The target is a bacterial CBS domain-containing protein, with this sequence: MNAIAPSAYHTLDVETLSHVTSARLPLQPIGDITMDSPASELVTDFAVTAGRSIQGSASIGQALATMKQAGVRLLLVHDHDGTFTGVVTSRELQGGRVVMRAMTRFNVQRDEVTTDMVQIPRAELQGIPLAVLKRARVGDLVETLRKSGESHLLVTEQGDDGKPSVRGLVAASRVGKALGLDLEHPPEARNFADICRAVLGKYE

The starting design is a minibinder of 73 residues: SRFMRILVEVMVFMFEEVMEFPDMSEDRMRKEFIELLRNEVKDELGEDISDEEAEKYFRLFMRALRIWRRLNQ

Structure prediction before any mutation:
């Protein structure tokens, strides 16, 4: 018996492109952010840029490789059970600052540093519901970050199962960089930064 | 300048480490500072810095730290 079963699928209609004279280019980077700009312009929206994940037990080398392979700069961190535990970004891993802090704190060598040692843990993250964010301006993010002192804010939404889930992320460093403000550090660190600038200015 | 911004960020990071780990020795501060500064400059600017320059900036960090301590005693 050599009969071919009918296919459950159909050939899609196609067309030649001789009449198509343009192609859509990627959107340009955000350039002119002000306090009145929509807050959403400084959000990493996982619905637009797929969030990628990694296990907390994975090495930082595995985390960097995952970021490079996927073309992303942020990973969601999950434990063995699949529970969301925090986030890790490429800037911290490549710059070495957070890795050196982990080596010191956990008394381990660089090749022993795991993602959960360098992640920004969930307990240290705050979240903004998506509906609130859609009505917000950049200035609202600045005031929220200054009051909280947090390095990151998550964007949350009600998931498909009715439970809250992470939709996106706002980094204080990104907001600060866009506006020329220091939103990453507590007041003591900001005062120290001023002393540093004074010392460096005299030494030039 | 971009270098001075990086340098201030490294100095602030080390300040926060000192505040979290107050028993950290000067030798450990030096090693961490120099390694971090080299990594950040390489990552952000694609440049290397000499041992002499790195040591100079560590000493400026220590001066800033001493000033901060005097002002906050």
């Amino acid at each position: 018996m050599n009969a071919i079963a009918p296919s459950a699928y159909h050939t899609l209609d196609v067309e030649t492109l001789s009449h198509v004279t343009s192609a859509r280019l990627p959107l340009q980077p955000i350039g002119d952010i002000t306090m009145d700009s929509p807050a959403s312009e400084l959000v990493t929206d996982f619905a637009v840029t797929a969030g990628r994940s990694i296990q907390g037990s994975a090495s930082i080398g595995q985390a960097l490789a995952t970021m490079k392979q996927a073309g992303v700069r942020l990973l969601l961190v999950h434990d063995h059970d699949g529970t969301f535990t925090g986030v890790v970004t490429s800037r911290e891993l490549q710059g070495g600052r957070v890795v050196m802090r982990a080596m010191t704190r956990f008394n381990v060598q660089r090749d022993e540093v795991t993602t959960d040692m360098v992640q920004i843990p969930r307990a240290e993250l705050q979240g903004i519901p998506l509906a609130v964010l859609k009505r917000a301006r950049v200035g609202d993010l600045v005031e929220t970050l200054r009051k909280s002192g947090e390095s990151h804010l998550l964007v949350t939404e009600q998931g498909d199962d009715g439970k809250p889930s992470v939709r996106g992320l706002v980094a204080a460093s990104r907001v600060g960089k866009a506006l020329g403000l220091d939103l990453e550090h507590p007041p003591e660190a900001r005062n120290f930064a001023d002393i540093c600038r004074a010392v460096l200015g005299k030494y030039e | 300048s971009r270098f001075m911004r990086i340098l201030v960020e490294v100095m602030v990071f080390m300040f926060e480490e000192v505040m979290e780990f107050p028993d950290m020795s000067e030798d450990r501060m030096r090693k961490e500072f120099i390694e971090l500064l080299r990594n950040e400059v390489k990552d952000e600017l694609g440049e290397d810095i000499s041992d002499e320059e790195a040591e100079k900036y560590f000493r400026l960090f220590m001066r800033a730290l001493r000033i901060w301590r005097r002002l906050n005693q």

The binder's three helices initially meet two patches on the target. Helices 1 and 3 cover a largely hydrophobic surface formed by F192, A193, I195, C196, V199 and L200, while helices 1 and 2 face a basic stretch around R97, M100 and R101. All structures here are modeled, and the effects on binding are estimates that no experiment has tested.

Each variant is made from the best design so far, called the reference, and compared with it. Swapped residues always belong to the binder, and the partners they touch belong to the target.

The first variant combines F15W and D43F. F15, in helix 1, rests on E188, A189 and F192, whereas D43, in helix 2, has no stable partner. Predicted affinity rises, and both swaps are kept. W15 covers the same residues with a larger ring, and F43 reaches G71, V72 and R73. The pose also shifts, moving binder F13 from R97 and R101 to R91, Q94 and G95. Added aromatic surface probably helps, though neither swap can be credited alone.

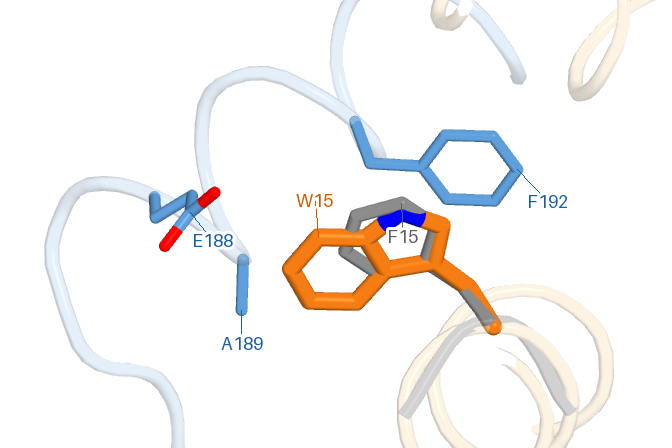
F15W beside E188, A189 and F192, with the old binder laid onto the new pose, the old side chain gray, the new one orange and target residues blue. In every panel, a dashed line is a polar contact in that particular model; the text follows the consensus of the predictions, so the two can differ.

Next come R5Y in helix 1 and L60A in helix 3. R5 grazes K177, and L60 lies against V199 and L200. Predicted affinity holds level, so the reference stands. Y5 settles on K177 and A60 on Y203, suggesting that the contacts traded are either minor or similar in value.

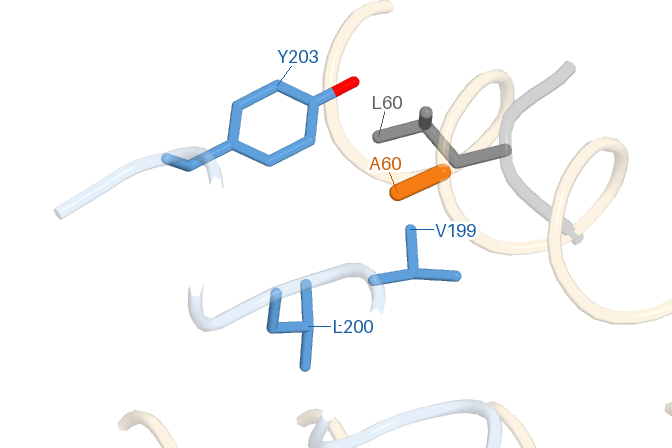
L60A with target V199, L200 and Y203.

M4R replaces a helix 1 methionine that leans on L200. There is little change in predicted affinity, and the swap is dropped. R4 still reaches L200 and adds a salt bridge to E204, which may be too exposed to water to contribute much.

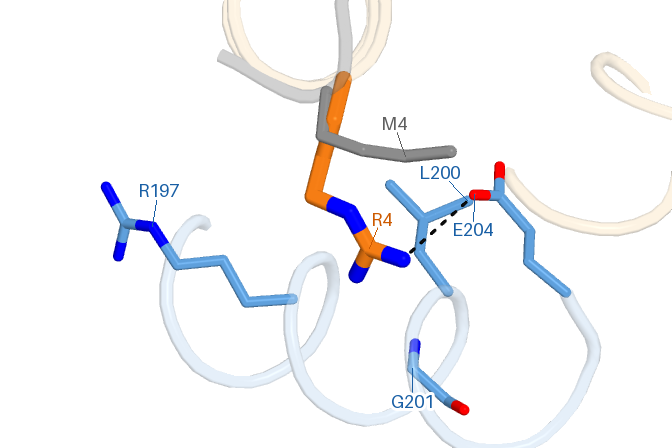
M4R near target R197, L200, G201 and E204.

V12W is paired with E44Q. In helix 1, V12 fits against H185 and A193; in helix 2, E44 forms a salt bridge with R73. Predicted affinity falls, and the pair is discarded. The variant has no reliably modeled pose from which to read new contacts. Tryptophan may be too bulky for the valine's space, the loss of the charge pair may matter, or both.

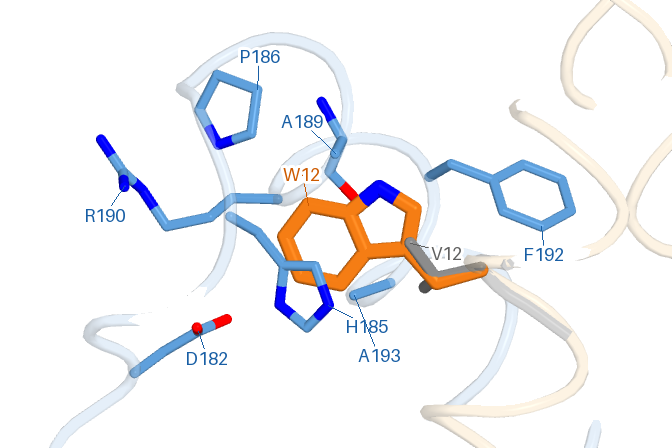
V12W laid onto the earlier pose, among target residues including H185, A189, F192 and A193.

E9S removes a helix 1 carboxylate close to the like-charged E184, while F61D replaces a helix 3 ring resting on F192. Predicted affinity is about the same, and neither is adopted. Both new side chains only skim those partners. Relief of repulsion could offset lost packing, or both positions could be tolerant.

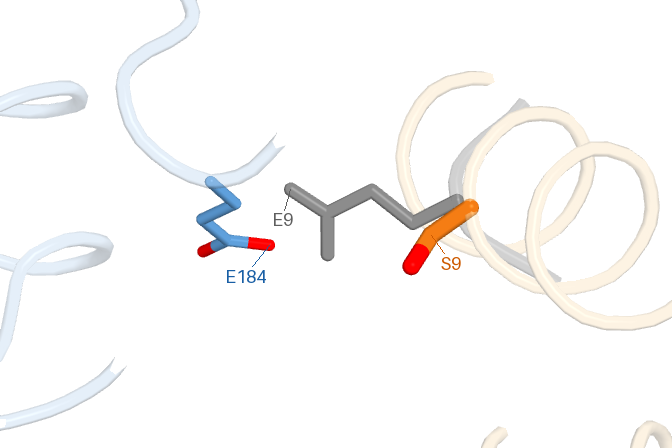
E9S opposite target E184.

The next variant carries F21W, in a loop touching G96, R97 and M100, and R63N, where helix 3 meets V199. The reference stays, as predicted affinity scarcely moves. W21 keeps the same partners, and N63 only brushes V199 and Y203. The larger ring seems to find little extra surface to cover.

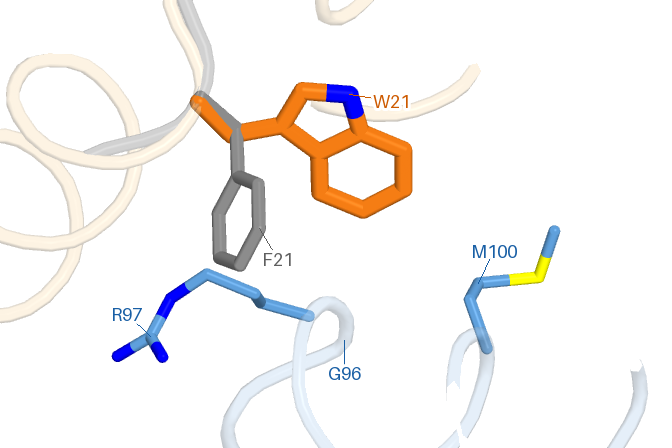
F21W by target G96, R97 and M100, with the old binder laid onto the new pose.

E20L alters a helix 1 glutamate that lies along R97 and pairs with the charge of R101. Predicted affinity falls, so E20 remains. Leucine preserves the R97 contact but cannot make the salt bridge, whose loss is the likely cost.

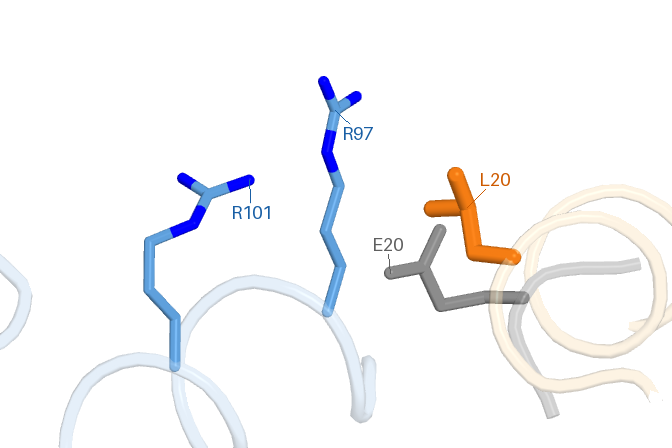
E20L with target R97 and R101.

E17L makes the same substitution one turn away, where glutamate touches G95 and hydrogen-bonds to the backbone of G96 and R97. Here predicted affinity rises, giving a new reference. L17 lies on R97 and M100. Nearby, binder E20 gains packing against R101, binder M24 meets M100, and binder E32 forms a salt bridge with R110, although binder F21 and L36 lose some contacts. The benefit may come from this rearrangement, or from no longer having to strip water from a carboxylate that lacks a salt bridge.

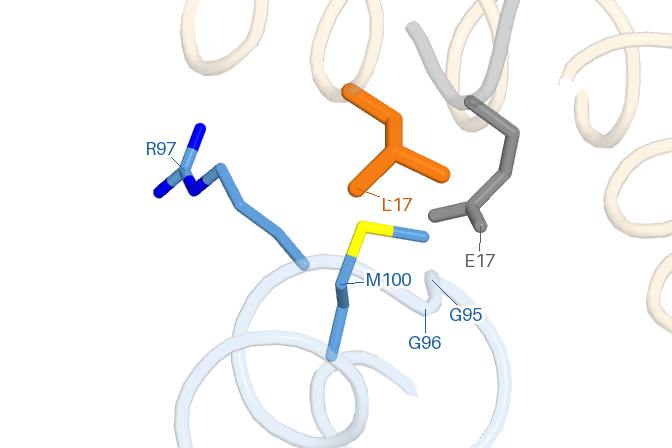
E17L beside target G95, G96, R97 and M100.

F13Q and E40Y follow together. F13, in helix 1, covers R91, Q94 and G95, and E40, in helix 2, touches and hydrogen-bonds to Q94. The pair brings a rise in predicted affinity and is carried forward. Q13 retains R91 and G95, Y40 lies against Q94, and binder E16 gains a salt bridge to R97. Moving a ring from one helix to the other may suit this polar patch, but the two effects cannot be separated.

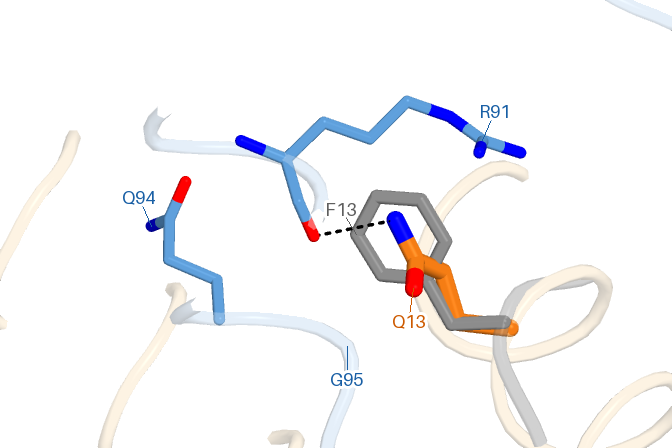
F13Q against target R91, Q94 and G95.

Another variant joins V8M with F43H. V8, in helix 1, contacts A193 and R197. F43 by now sits among target L64, K68, S90 and Q94, with a backbone hydrogen bond to K68. Predicted affinity falls, and the reference is retained. M8 adds a contact with C196, but H43 keeps only L64 and Q94. The smaller, more polar ring plausibly fills this site less well, though methionine may share the blame.

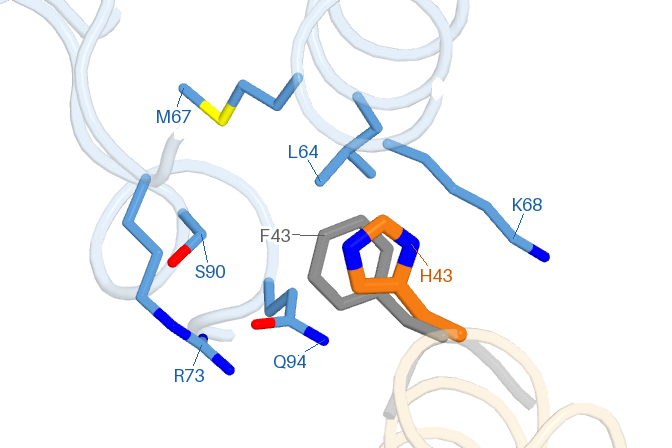
F43H among target L64, M67, K68, R73, S90 and Q94.

E35R reverses a helix 2 charge that pairs with R110, and A64P replaces a helix 3 alanine seated on F192 and C196. Predicted affinity rises, and both enter the reference. P64 touches I195 and V199 as well as the earlier partners, while R35 lies against R110 despite their like charges. Proline usually strains a helix, and losing a salt bridge usually costs something. Broader hydrophobic coverage may outweigh those penalties, but no variant tests the proline alone.

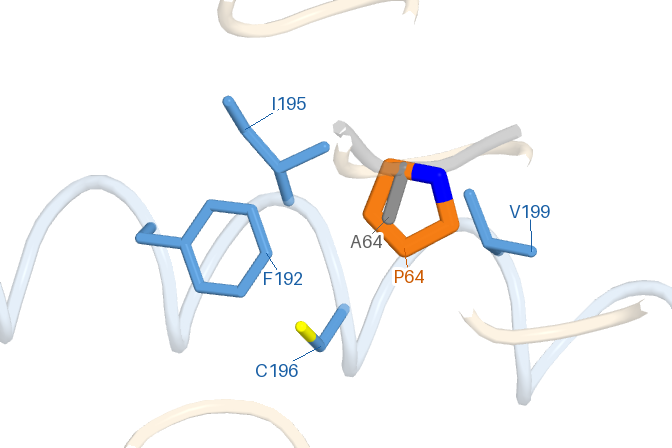
A64P facing target F192, I195, C196 and V199.

M11Y puts a ring in place of a helix 1 methionine lying on C196 and L200. Predicted affinity is essentially unchanged, and M11 stays. Tyrosine meets the same partners, so either side chain appears to supply enough nonpolar surface.

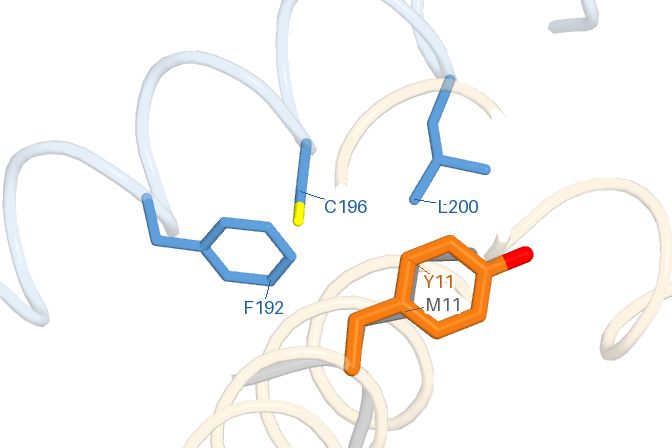
M11Y near target F192, C196 and L200.

L17G and R35T revisit two altered positions, with L17 touching G96, R97 and M100, and R35 beside R110. Predicted affinity remains level, and neither swap is kept. G17 makes only glancing contact, T35 meets R110 without repulsion, and binder E16 and F21 gain packing on R97 and R101, respectively. These changes may compensate for the missing leucine. Alternatively, the earlier gain at position 17 may owe more to removing glutamate than to adding leucine.

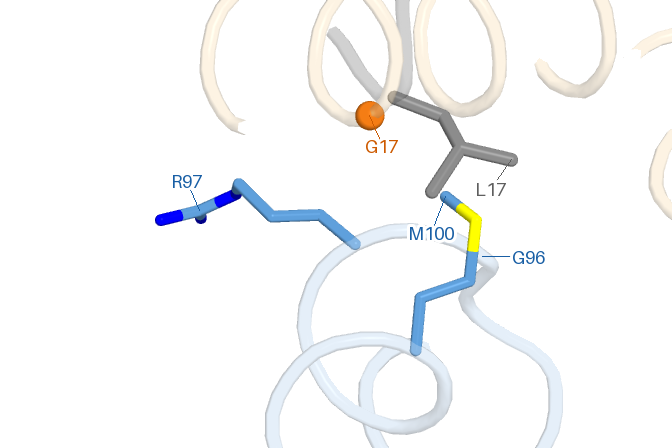
L17G with target G96, R97 and M100.

Y40F removes the hydroxyl from the ring on Q94. It comes with R63I, replacing an arginine that touches V199, hydrogen-bonds to Y203 and sits near the positive K202. No clear change in predicted affinity follows, and the reference holds. F40 still meets Q94, and I63 rests on V199 and Y203. The hydroxyl therefore looks dispensable.

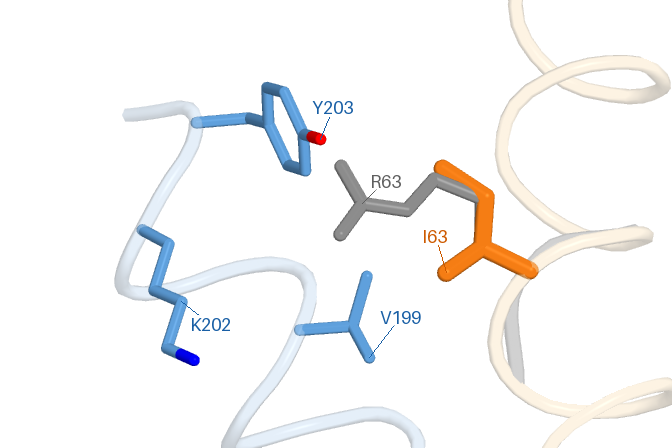
R63I, in the variant that also carries Y40F, beside target V199, K202 and Y203.

R63I is then made alone, at the same arginine next to V199, K202 and Y203. Predicted affinity is again steady, so R63 stays. Isoleucine contacts V199 and Y203, perhaps balancing a lost hydrogen bond with nonpolar contact and less repulsion. This also argues against large, opposing effects within the preceding pair.

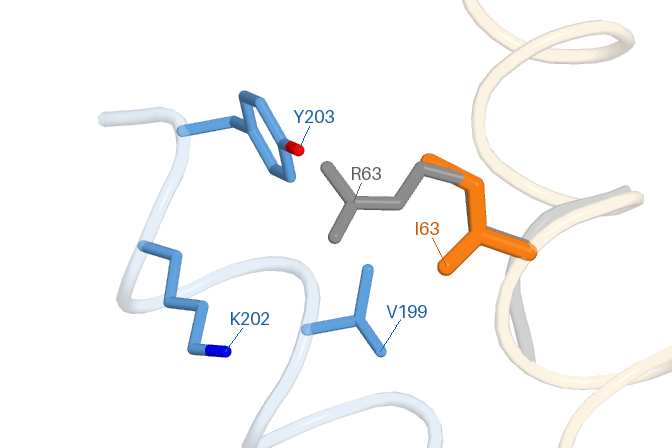
R63I alone, with target V199, K202 and Y203.

L36I and K42D both lie in helix 2, where L36 contacts G95 and K42 grazes target K68. Predicted affinity rises, and both are adopted. I36 stays on G95, and D42 forms a salt bridge with K68, while binder F43 loses its backbone hydrogen bond to that lysine. The new charge pair is a plausible cause, although the branched isoleucine could also contribute.

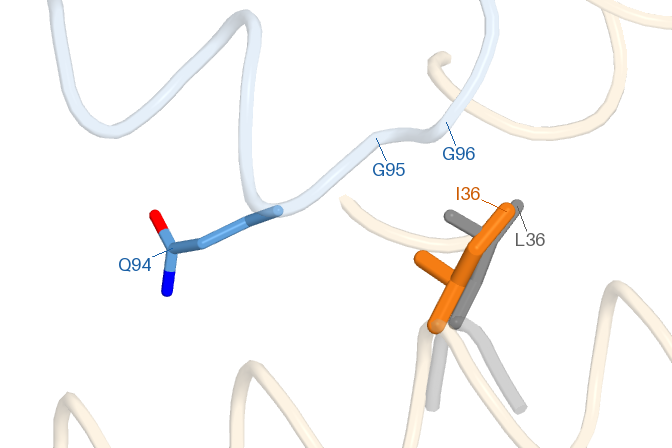
L36I next to target Q94, G95 and G96.

This last variant is the best overall, carrying F13Q, F15W, E17L, E35R, L36I, E40Y, K42D, D43F and A64P. Its predicted affinity is far above that of the starting design, and its interface is modeled with confidence.

Its sequence is: SRFMRILVEVMVQMWELVMEFPDMSEDRMRKEFIRILRNYVDFELGEDISDEEAEKYFRLFMRPLRIWRRLNQ

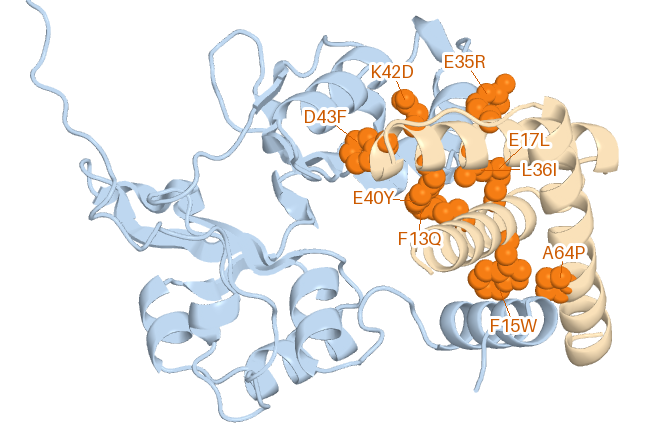
The final complex, with the target pale blue, the binder pale orange and the side chains that differ from the start shown as orange spheres.

The predictions favor a binder that covers three parts of this target. The hydrophobic surface from F192 to L200 takes nonpolar side chains: compact ones at binder positions 8, 12 and 64, aromatic rings at 15 and 68, and support from binder L7, M11 and I67. The stretch from R91 to R101 calls for selective placement of charge. Glutamate is favored at binder position 20, where it pairs with arginine, whereas an uncharged residue does better at 17, and glutamine at 13 works in combination with a ring at 40. Around target L64, K68 and R73, the favored arrangement is phenylalanine at binder position 43, flanked by acids at 42 and 44.

Binder positions 4, 5, 9, 11, 21, 60, 61 and 63 accept the swaps tried, some only in pairs, with little predicted effect. The predictions argue against trading the salt bridge at 20 for leucine. With less certainty about which swap is responsible, they also disfavor a bulky ring at 12 combined with loss of the acid at 44, and histidine at 43 combined with a longer side chain at 8.